Designing an antibody Fv against a Chitinophaga DUF6915 family protein

Target sequence: MNYWKHSLLSKKKFDGEAADYLHIHKFLDSSKLFYFNLRHRILLHHTYGIDLCTKKFGETLVNSSNQTILVRDIAAEHCKEDLLGVVPTLNQWFKY

Starting Fv, numbered sequentially along each chain: VH: QVQLQQSGADLVRPGASVKLSCTASGFTITDSWIHWVKQRPEQGLEWIGRIDPKDGDTKYAPKFQDKATLTADTSSNTAYLQLSSLTSEDTAVYYCGRGFFENSWGQGTTLTVSS VL: DIVMTQSQKLMSTSVGDRVSITCKASQILDGNIAWYQQKPGQSPKPLIYLASIRYTGVPDRFTGSGSGTDFTLTINNVQSDDLADYFCLQHDYYPLTFGAGTKLELK

Predicted complex (target, then binder):
Amino acid sequence: MNYWKHSLLSKKKFDGEAADYLHIHKFLDSSKLFYFNLRHRILLHHTYGIDLCTKKFGETLVNSSNQTILVRDIAAEHCKEDLLGVVPTLNQWFKY
Amino acid sequence: QVQLQQSGADLVRPGASVKLSCTASGFTITDSWIHWVKQRPEQGLEWIGRIDPKDGDTKYAPKFQDKATLTADTSSNTAYLQLSSLTSEDTAVYYCGRGFFENSWGQGTTLTVSS
Amino acid sequence: DIVMTQSQKLMSTSVGDRVSITCKASQILDGNIAWYQQKPGQSPKPLIYLASIRYTGVPDRFTGSGSGTDFTLTINNVQSDDLADYFCLQHDYYPLTFGAGTKLELK
């Protein structure tokens, strides 16, 4: 799922505007820039990737409707949307 | 061991409603989304929708938007599919499923709608 | 809705053969493709996720490939236990959609 589609789903779940969430989804998909195969999700689509996301953007954001949203909840939805509803651990990715 | 146990086969009349269950063992149902899939004999699979039992968030395929209702009861570790205004087109096997790496499907529930 | 077309409904093969099952998407996808195996009277069993990654316990004679709109499940050295229906799934766009399936049978 591309990061704009993720942003539209974030608007539907967390209100505000899709653009409020775009930087979170771009970050989680940023591994495409140097890992050009379909496995790029291994790099950030996990619990540690969510932690990195909160360290980069803070624990919360305020959307354009003045609501406070947890950054980890937005990032977790991104992983779930790509992975059939699961946020894997890094170890789960590396079992194979 | 992760397992999804579905309710038994059901025979219902047209126009009725039915509520199918999917009980998780080996994991807490709030750990992942629960997906529901319809399969008619000798036909492909149709995605009905999914629920996140953690917060009750749902997404439906458009053709099931007015047919299906997904719910979850975290205290019983069970997800539900309710089907309303049943017709013969609703005669099918219904599966629940979860996970990504430990992708698990229930055994299926056969629903027969007959007059 | 994304249409997933499996152009071959039925494929006949022999033990030891190499078989390729195709799945074509109606638009470009971002690699959220899974493959499932289903035997009569059973639930679907997962084989492949992310177009090319095998699930745990799936033999390495099953390989997934493709990108964009064209995806392939290849079975090398077909065994009698591999005779089943095979479905692709896309989960890049809502609603999630399956291919109609390809039945693999013995000649």
């Amino acid at each position: 799922m591309n990061y704009w589609k993720h942003s539209l789903l974030s608007k539907k779940k967390f209100d505000g505007e899709a653009a409020d969430y775009l930087h979170i989804h771009k970050f989680l998909d940023s591994s495409k820039l140097f890992y050009f195969n379909l496995r790029h999700r291994i790099l950030l689509h996990h619990t540690y990737g969510i932690d990195l996301c909160t360290k980069k953007f803070g624990e919360t954001l305020v959307n354009s409707s003045n609501q406070t949203i947890l950054v980890r909840d937005i990032a977790a939805e991104h992983c779930k949307e790509d992975l059939l509803g699961v946020v894997p651990t890094l170890n789960q990715w590396f079992k194979y | 061991q992760v397992q999804l146990q579905q309710s038994g086969a059901d025979l219902v009349r047209p126009g009725a409603s039915v509520k199918l269950s999917c009980t998780a063992s080996g994991f807490t149902i709030t750990d992942s989304w629960i997906h529901w899939v319809k399969q008619r004999p000798e036909q492909g699979l149709e995605w009905i929708g999914r629920i996140d039992p953690k917060d009750g968030d749902t997404k439906y395929a458009p053709k099931f938007q007015d047919k299906a209702t997904l719910t979850a009861d975290t205290s019983s570790n069970t997800a539900y599919l309710q089907l309303s205004s049943l017709t013969s087109e609703d005669t099918a096997v219904y599966y629940c499923g979860r996970g990504f790496f430990e992708n698990s499907w229930g055994q299926g529930t056969t629903l027969t709608v007959s007059s | 809705d994304i249409v997933m077309t499996q152009s071959q409904k039925l494929m006949s093969t022999s033990v030891g053969d190499r078989v390729s099952i195709t799945c074509k998407a109606s638009q470009i996808l971002d690699g959220n493709i899974a493959w499932y195996q289903q035997k009569p009277g059973q639930s679907p069993k997962p084989l492949i996720y992310l177009a090319s990654i095998r699930y745990t316990g799936v033999p390495d004679r099953f390989t997934g490939s493709g990108s964009g709109t064209d995806f392939t499940l290849t079975i090398n050295n077909v065994q009698s236990d591999d005779l089943a229906d095979y479905f692709c799934l896309q989960h890049d766009y809502y609603p999630l959609t399956f291919g109609a399936g390809t039945k693999l049978e013995l000649k």

Everything said here about structure and binding comes from computational prediction, not measurement.

Step 1. Heavy D57 sits near the like charge of target E77, and heavy G99 grazes target L84 and V86. How would predicted binding shift with heavy D57Y and G99L? It would probably strengthen, and this becomes the running best. Y57 packs against target K13 and L99 against target L84. Relieving charge repulsion and adding nonpolar contact could both help.

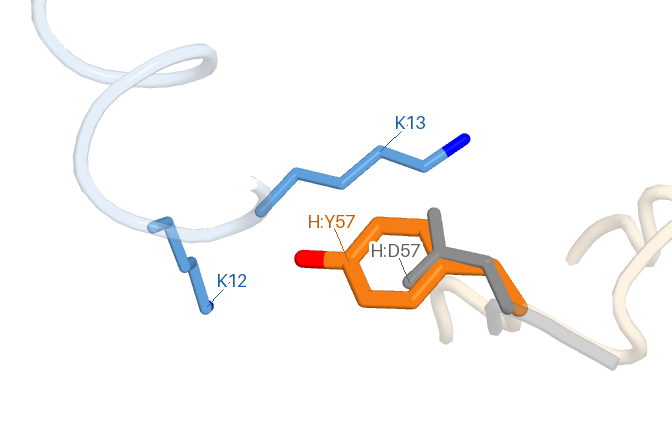
Heavy D57Y beside target K12 and K13, with the old side chain gray, the new one orange and target residues blue. Only one of the repeated predictions is pictured each time, with dashes for its possible hydrogen bonds; the description keeps to bonds found in a majority of the models.

Step 2. Heavy Y57 rests on target K13, and heavy F100 on target L83, V86 and W93. Do heavy Y57D and F100L improve predicted binding, or are they a liability? They are a serious liability and are dropped. D57 hardly reaches K13, while L100 contacts target L83 and L84 but loses V86 and W93. Either lost ring could be responsible.

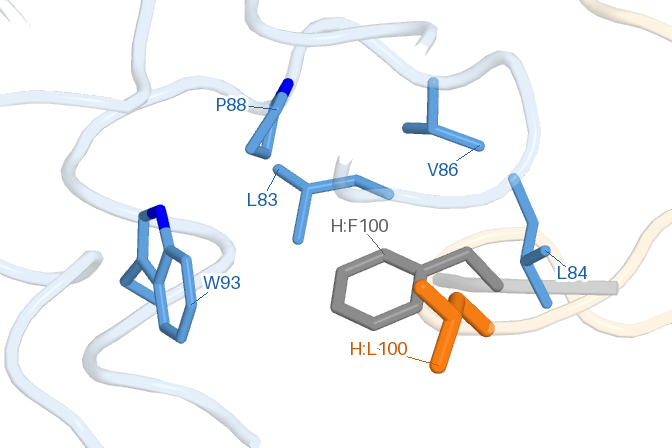
Heavy F100L with target L83, L84, V86, P88 and W93.

Step 3. Heavy S32 brushes target G85 and V86, heavy F100 lies against target L83, V86 and W93, and light N32 hydrogen-bonds to target R41 and D82. What do heavy S32A, heavy F100A and light N32V do to the predicted strength of the complex? Nothing notable, so the running best stands. Heavy A32 remains peripheral, light V32 loses the hydrogen bonds, and heavy A100 keeps only V86. Heavy F101 picks up L83 and V86, which may make the ring at 100 dispensable.

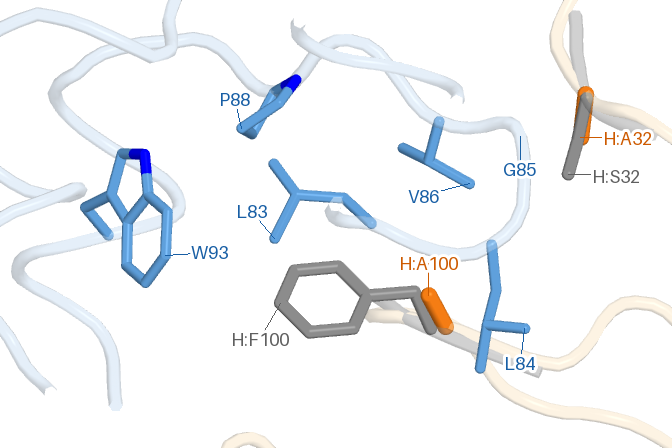
Heavy F100A and S32A with target L83, L84, G85, V86, P88 and W93.

Step 4. Heavy Y57 contacts target K13, and heavy L99 contacts target L84. Are heavy Y57D and L99I a good or bad idea for binding? A bad one: predicted binding drops sharply, and neither is kept. I99 still packs against L84, but D57 largely loses K13. Y57D also features in step 2, making it the likelier cause.

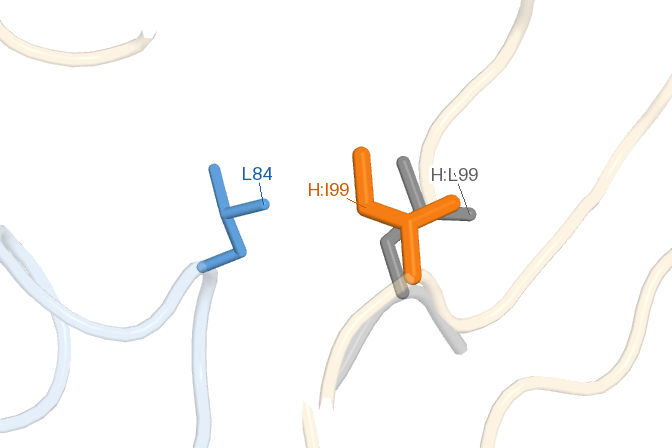
Heavy L99I next to target L84.

Step 5. Light L50 leans on target W93, and light Y93 on target K5. How would predicted binding shift with light L50H and Y93E? It would probably strengthen, and both join the running best. H50 packs against target L38, R41 and W93 and hydrogen-bonds to R41. E93 forms a salt bridge with K5, as does neighbouring light D92. Histidine plausibly suits a partly polar patch, and glutamate complements the lysine, though their shares cannot be separated.

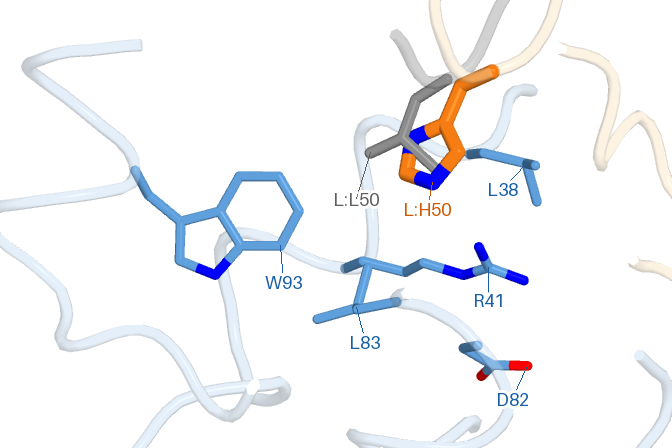
Light L50H among target L38, R41, D82, L83 and W93.

Step 6. Light H50 engages target L38, R41 and W93, while light H91 lies against target L84. Do light H50L and H91L help predicted binding or hurt it? They hurt it badly and are discarded. L91 still meets L84, but L50 retains only L38, and heavy F100 loses target V86 and W93. Removing polar rings from this part of the interface may disturb the packing of both chains.

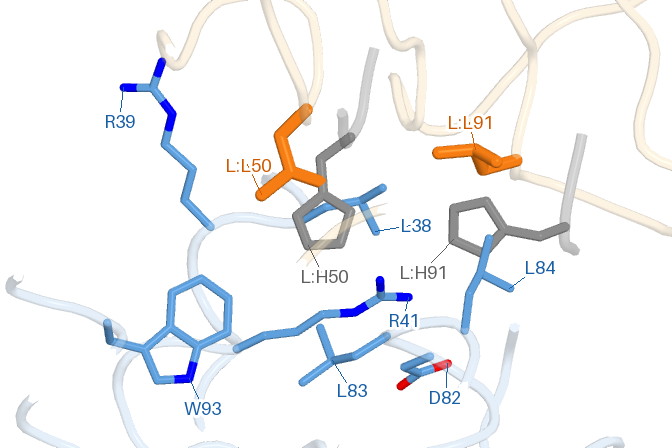
Light H50L and H91L with target L38, R39, R41, D82, L83, L84 and W93.

Step 7. Heavy D31 skims target G85 and V86, and heavy K54 has no stable partner. What do heavy D31Q and K54Q do to the modelled strength of the complex? Very little, and the running best is unchanged. Q31 stays at the margin. Q54 gains a hydrogen bond to target K80, perhaps offset by the loss of the one between heavy E102 and target Y96.

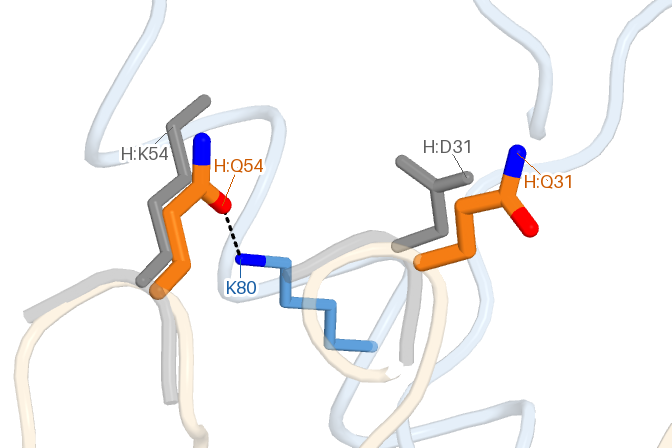
Heavy D31Q and K54Q, shown with target K80.

Step 8. Heavy E102 packs against and hydrogen-bonds to target Y96, while light D92 bonds to the backbone of target M1 and pairs with target K5. Heavy E102H and light D92L: good idea or bad? Bad, as predicted binding falls steeply, so both are left behind. H102 contacts target V86 instead of Y96, and L92 only grazes M1. The lost polar contacts probably explain the drop, since leucine, for one, can supply neither charge nor a side-chain hydrogen bond.

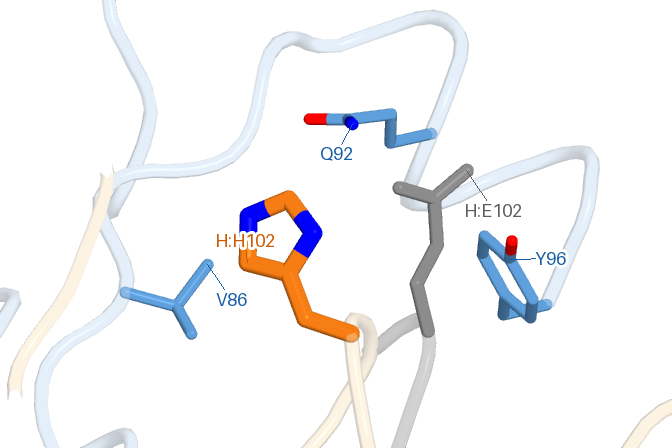
Heavy E102H with target V86, Q92 and Y96.

Step 9. Heavy L99 contacts target L84, heavy F100 covers target L83, V86 and W93, and light G31 just reaches target L38. How would predicted binding shift with heavy L99G, heavy F100G and light G31D? It would probably strengthen, and all three enter the running best. G99 makes little contact, but G100 forms a backbone-to-backbone hydrogen bond with L83. Light D31 makes a salt bridge with target R41, and light N32 and H50 gain hydrogen bonds to target D82. The glycines may let the loop settle closer while the aspartate complements the arginine.

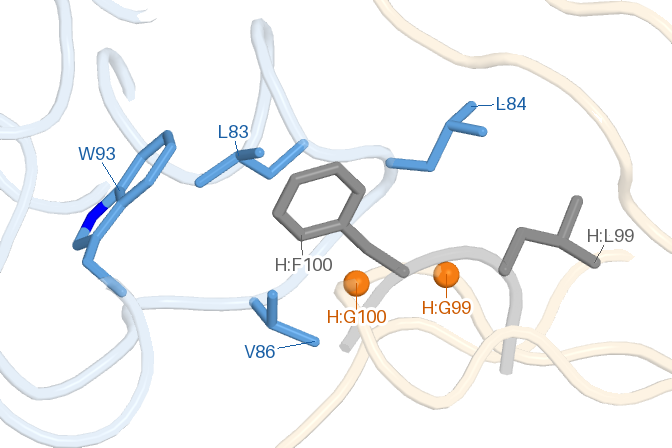
Heavy F100G and L99G with target L83, L84, V86 and W93.

Step 10. Light D30 bonds to the backbone of target M1 and forms salt bridges with target K32 and R41, while framework residue light Y49 hydrogen-bonds to target R39. Are light D30Y and Y49R an improvement or a liability? A major liability in the prediction, so neither stays. Y30 merely packs against K32, and R49 puts a positive charge beside R39. Both changes appear to work against this basic patch.

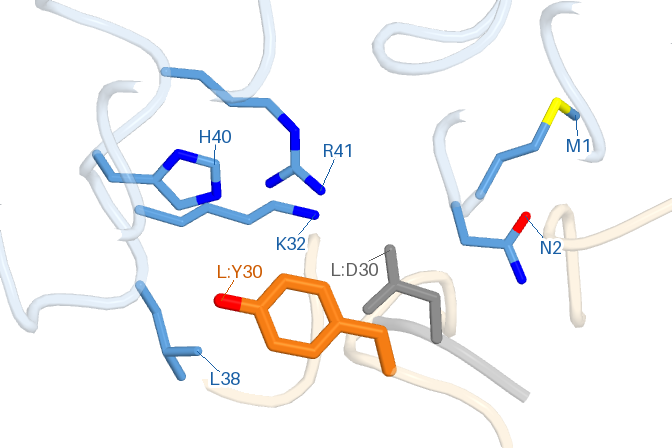
Light D30Y with target M1, N2, K32, L38, H40 and R41.

Step 11. Heavy F101 sits against target P88, Q92, W93 and Y96, and light I53 against target R39. What do heavy F101I and light I53L do to the predicted strength of the complex? They weaken it and are not kept. I101 loses Q92, though its backbone gains a hydrogen bond to Y96, and L53 adds target L38. Isoleucine may fill this aromatic-lined site less well than a flat ring, but the contacts do not settle the cause.

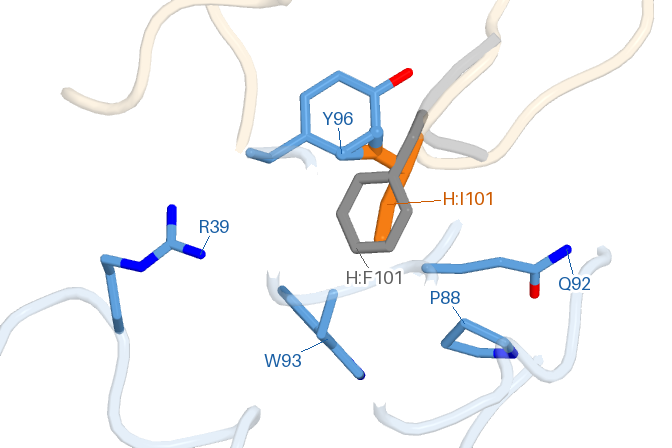
Heavy F101I with target R39, P88, Q92, W93 and Y96.

Step 12. Heavy Y57 rests on target K13, while light D31 and E93 pair with target R41 and K5 respectively. Are heavy Y57F, light D31R and light E93R good or bad for binding? Bad: predicted affinity falls a long way, and the running best stands. F57 preserves the K13 packing, but both salt bridges vanish. R31 lies against target L38, and R93 faces the like charge of K5. The charge reversals are the likelier cause.

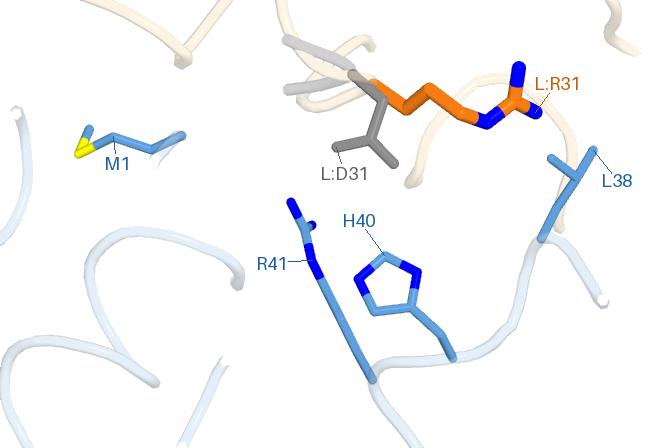
Light D31R with target M1, L38, H40 and R41.

Step 13. Heavy K59 lies near the like charge of target K12, heavy R98 brushes target V86, and light L89 brushes target L84. How would predicted binding shift with heavy K59P, heavy R98P and light L89F? It would probably not shift, so none is adopted. P59 has no stable contact, P98 grazes L84, and F89 packs against it. Any gain may be cancelled as light Y49 loses its hydrogen bond to target R39 and light H50 its packing on target L83.

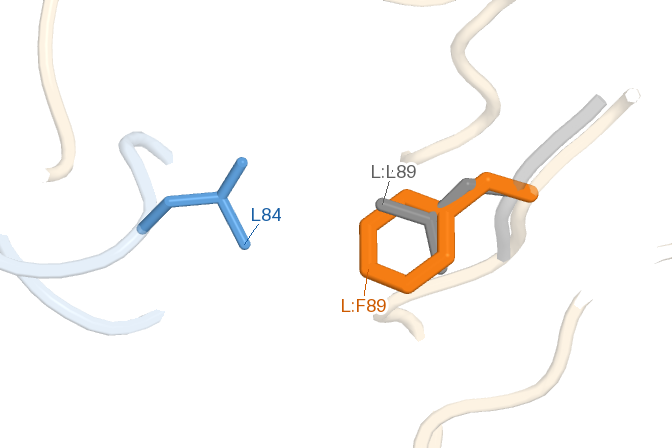
Light L89F next to target L84.

Step 14. Heavy D55 forms a salt bridge with target K13 while sitting near target E77, and heavy G99 skims target L83, L84 and V86. Do heavy D55M and G99N improve predicted binding or impair it? They impair it severely and are set aside. M55 finds no stable partner. N99 packs against L83 and L84 and bonds to the L83 backbone, but heavy G100 loses its own bond there and heavy E102 loses target Y96. The missing salt bridge and a displaced loop could both contribute.

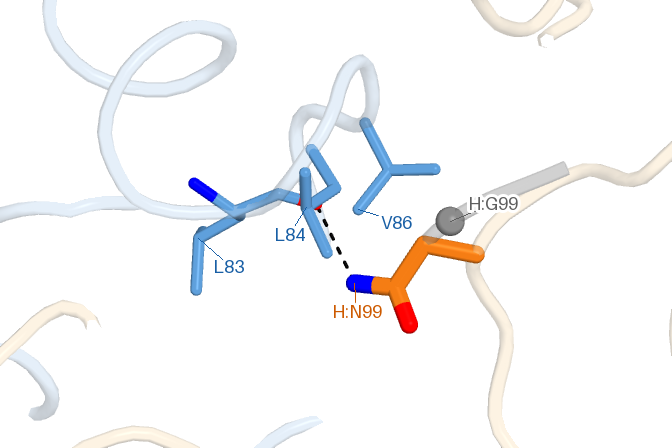
Heavy G99N with target L83, L84 and V86.

Step 15. Heavy D52 pairs with target K80 close to target E77, heavy G99 grazes target L83, L84 and V86, and light I28 grazes target K5. What do heavy D52E, heavy G99V and light I28Y do to the predicted strength of the complex? They weaken it greatly and are dropped. E52 bridges to both target K13 and K80, V99 packs against L84, and Y28 makes no stable contact. As in step 14, heavy G100 loses its bond to L83. Leucine at 99 is tolerated beside F100, so the apparent need for glycine may be specific to the G100 loop.

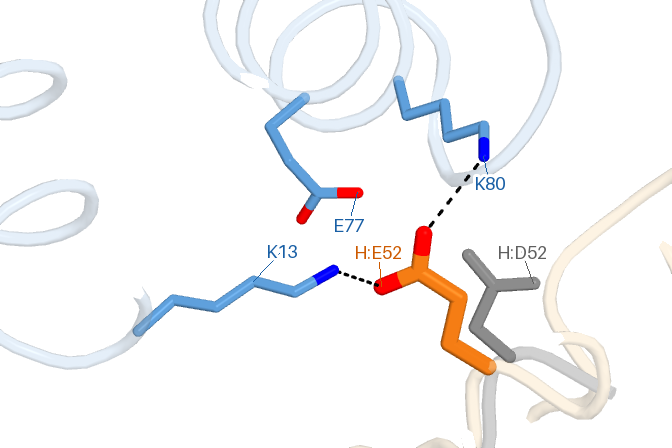
Heavy D52E with target K13, E77 and K80.

The best design overall comes from step 9 and is predicted to bind far better than the start, with a confidently modelled interface. It carries heavy D57Y and F100G and light G31D, L50H and Y93E.

Final sequence: VH: QVQLQQSGADLVRPGASVKLSCTASGFTITDSWIHWVKQRPEQGLEWIGRIDPKDGYTKYAPKFQDKATLTADTSSNTAYLQLSSLTSEDTAVYYCGRGGFENSWGQGTTLTVSS VL: DIVMTQSQKLMSTSVGDRVSITCKASQILDDNIAWYQQKPGQSPKPLIYHASIRYTGVPDRFTGSGSGTDFTLTINNVQSDDLADYFCLQHDEYPLTFGAGTKLELK

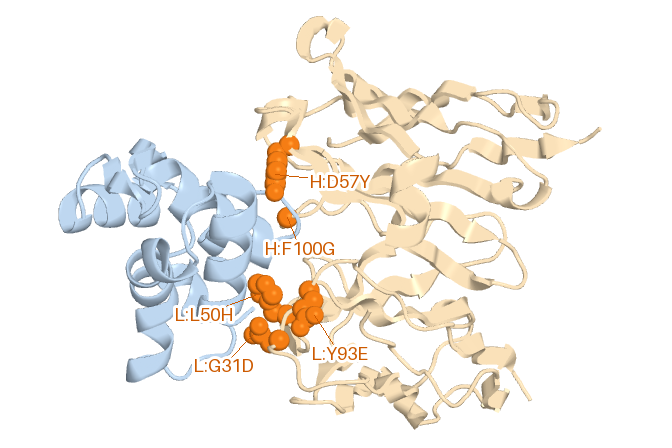
The whole final complex, with the target pale blue, the binder pale orange and side chains that differ from the start as orange spheres.

The predictions favor a binder that meets this target's basic residues with acids: light D30 and D31 at target K32 and R41, light D92 and E93 at target K5, and heavy D52 and D55 at target K80 and K13. They also favor tyrosine over aspartate at heavy 57, against target K13.

Along target E81 to G85, they favor hydrogen bonds to the backbone, supplied by heavy W33, H35 and G100 and light H50 and H91, with glycine at heavy 99 apparently leaving room. At the patch around target P88, W93 and Y96, they favor aromatic heavy F101 flanked by E102.

The changes to avoid appear to be arginines facing the basic patches, nonpolar replacements for the salt-bridging acids or light-chain histidines, and added bulk at heavy 99 beside G100. Every step combines changes, so these preferences for single positions remain inferences.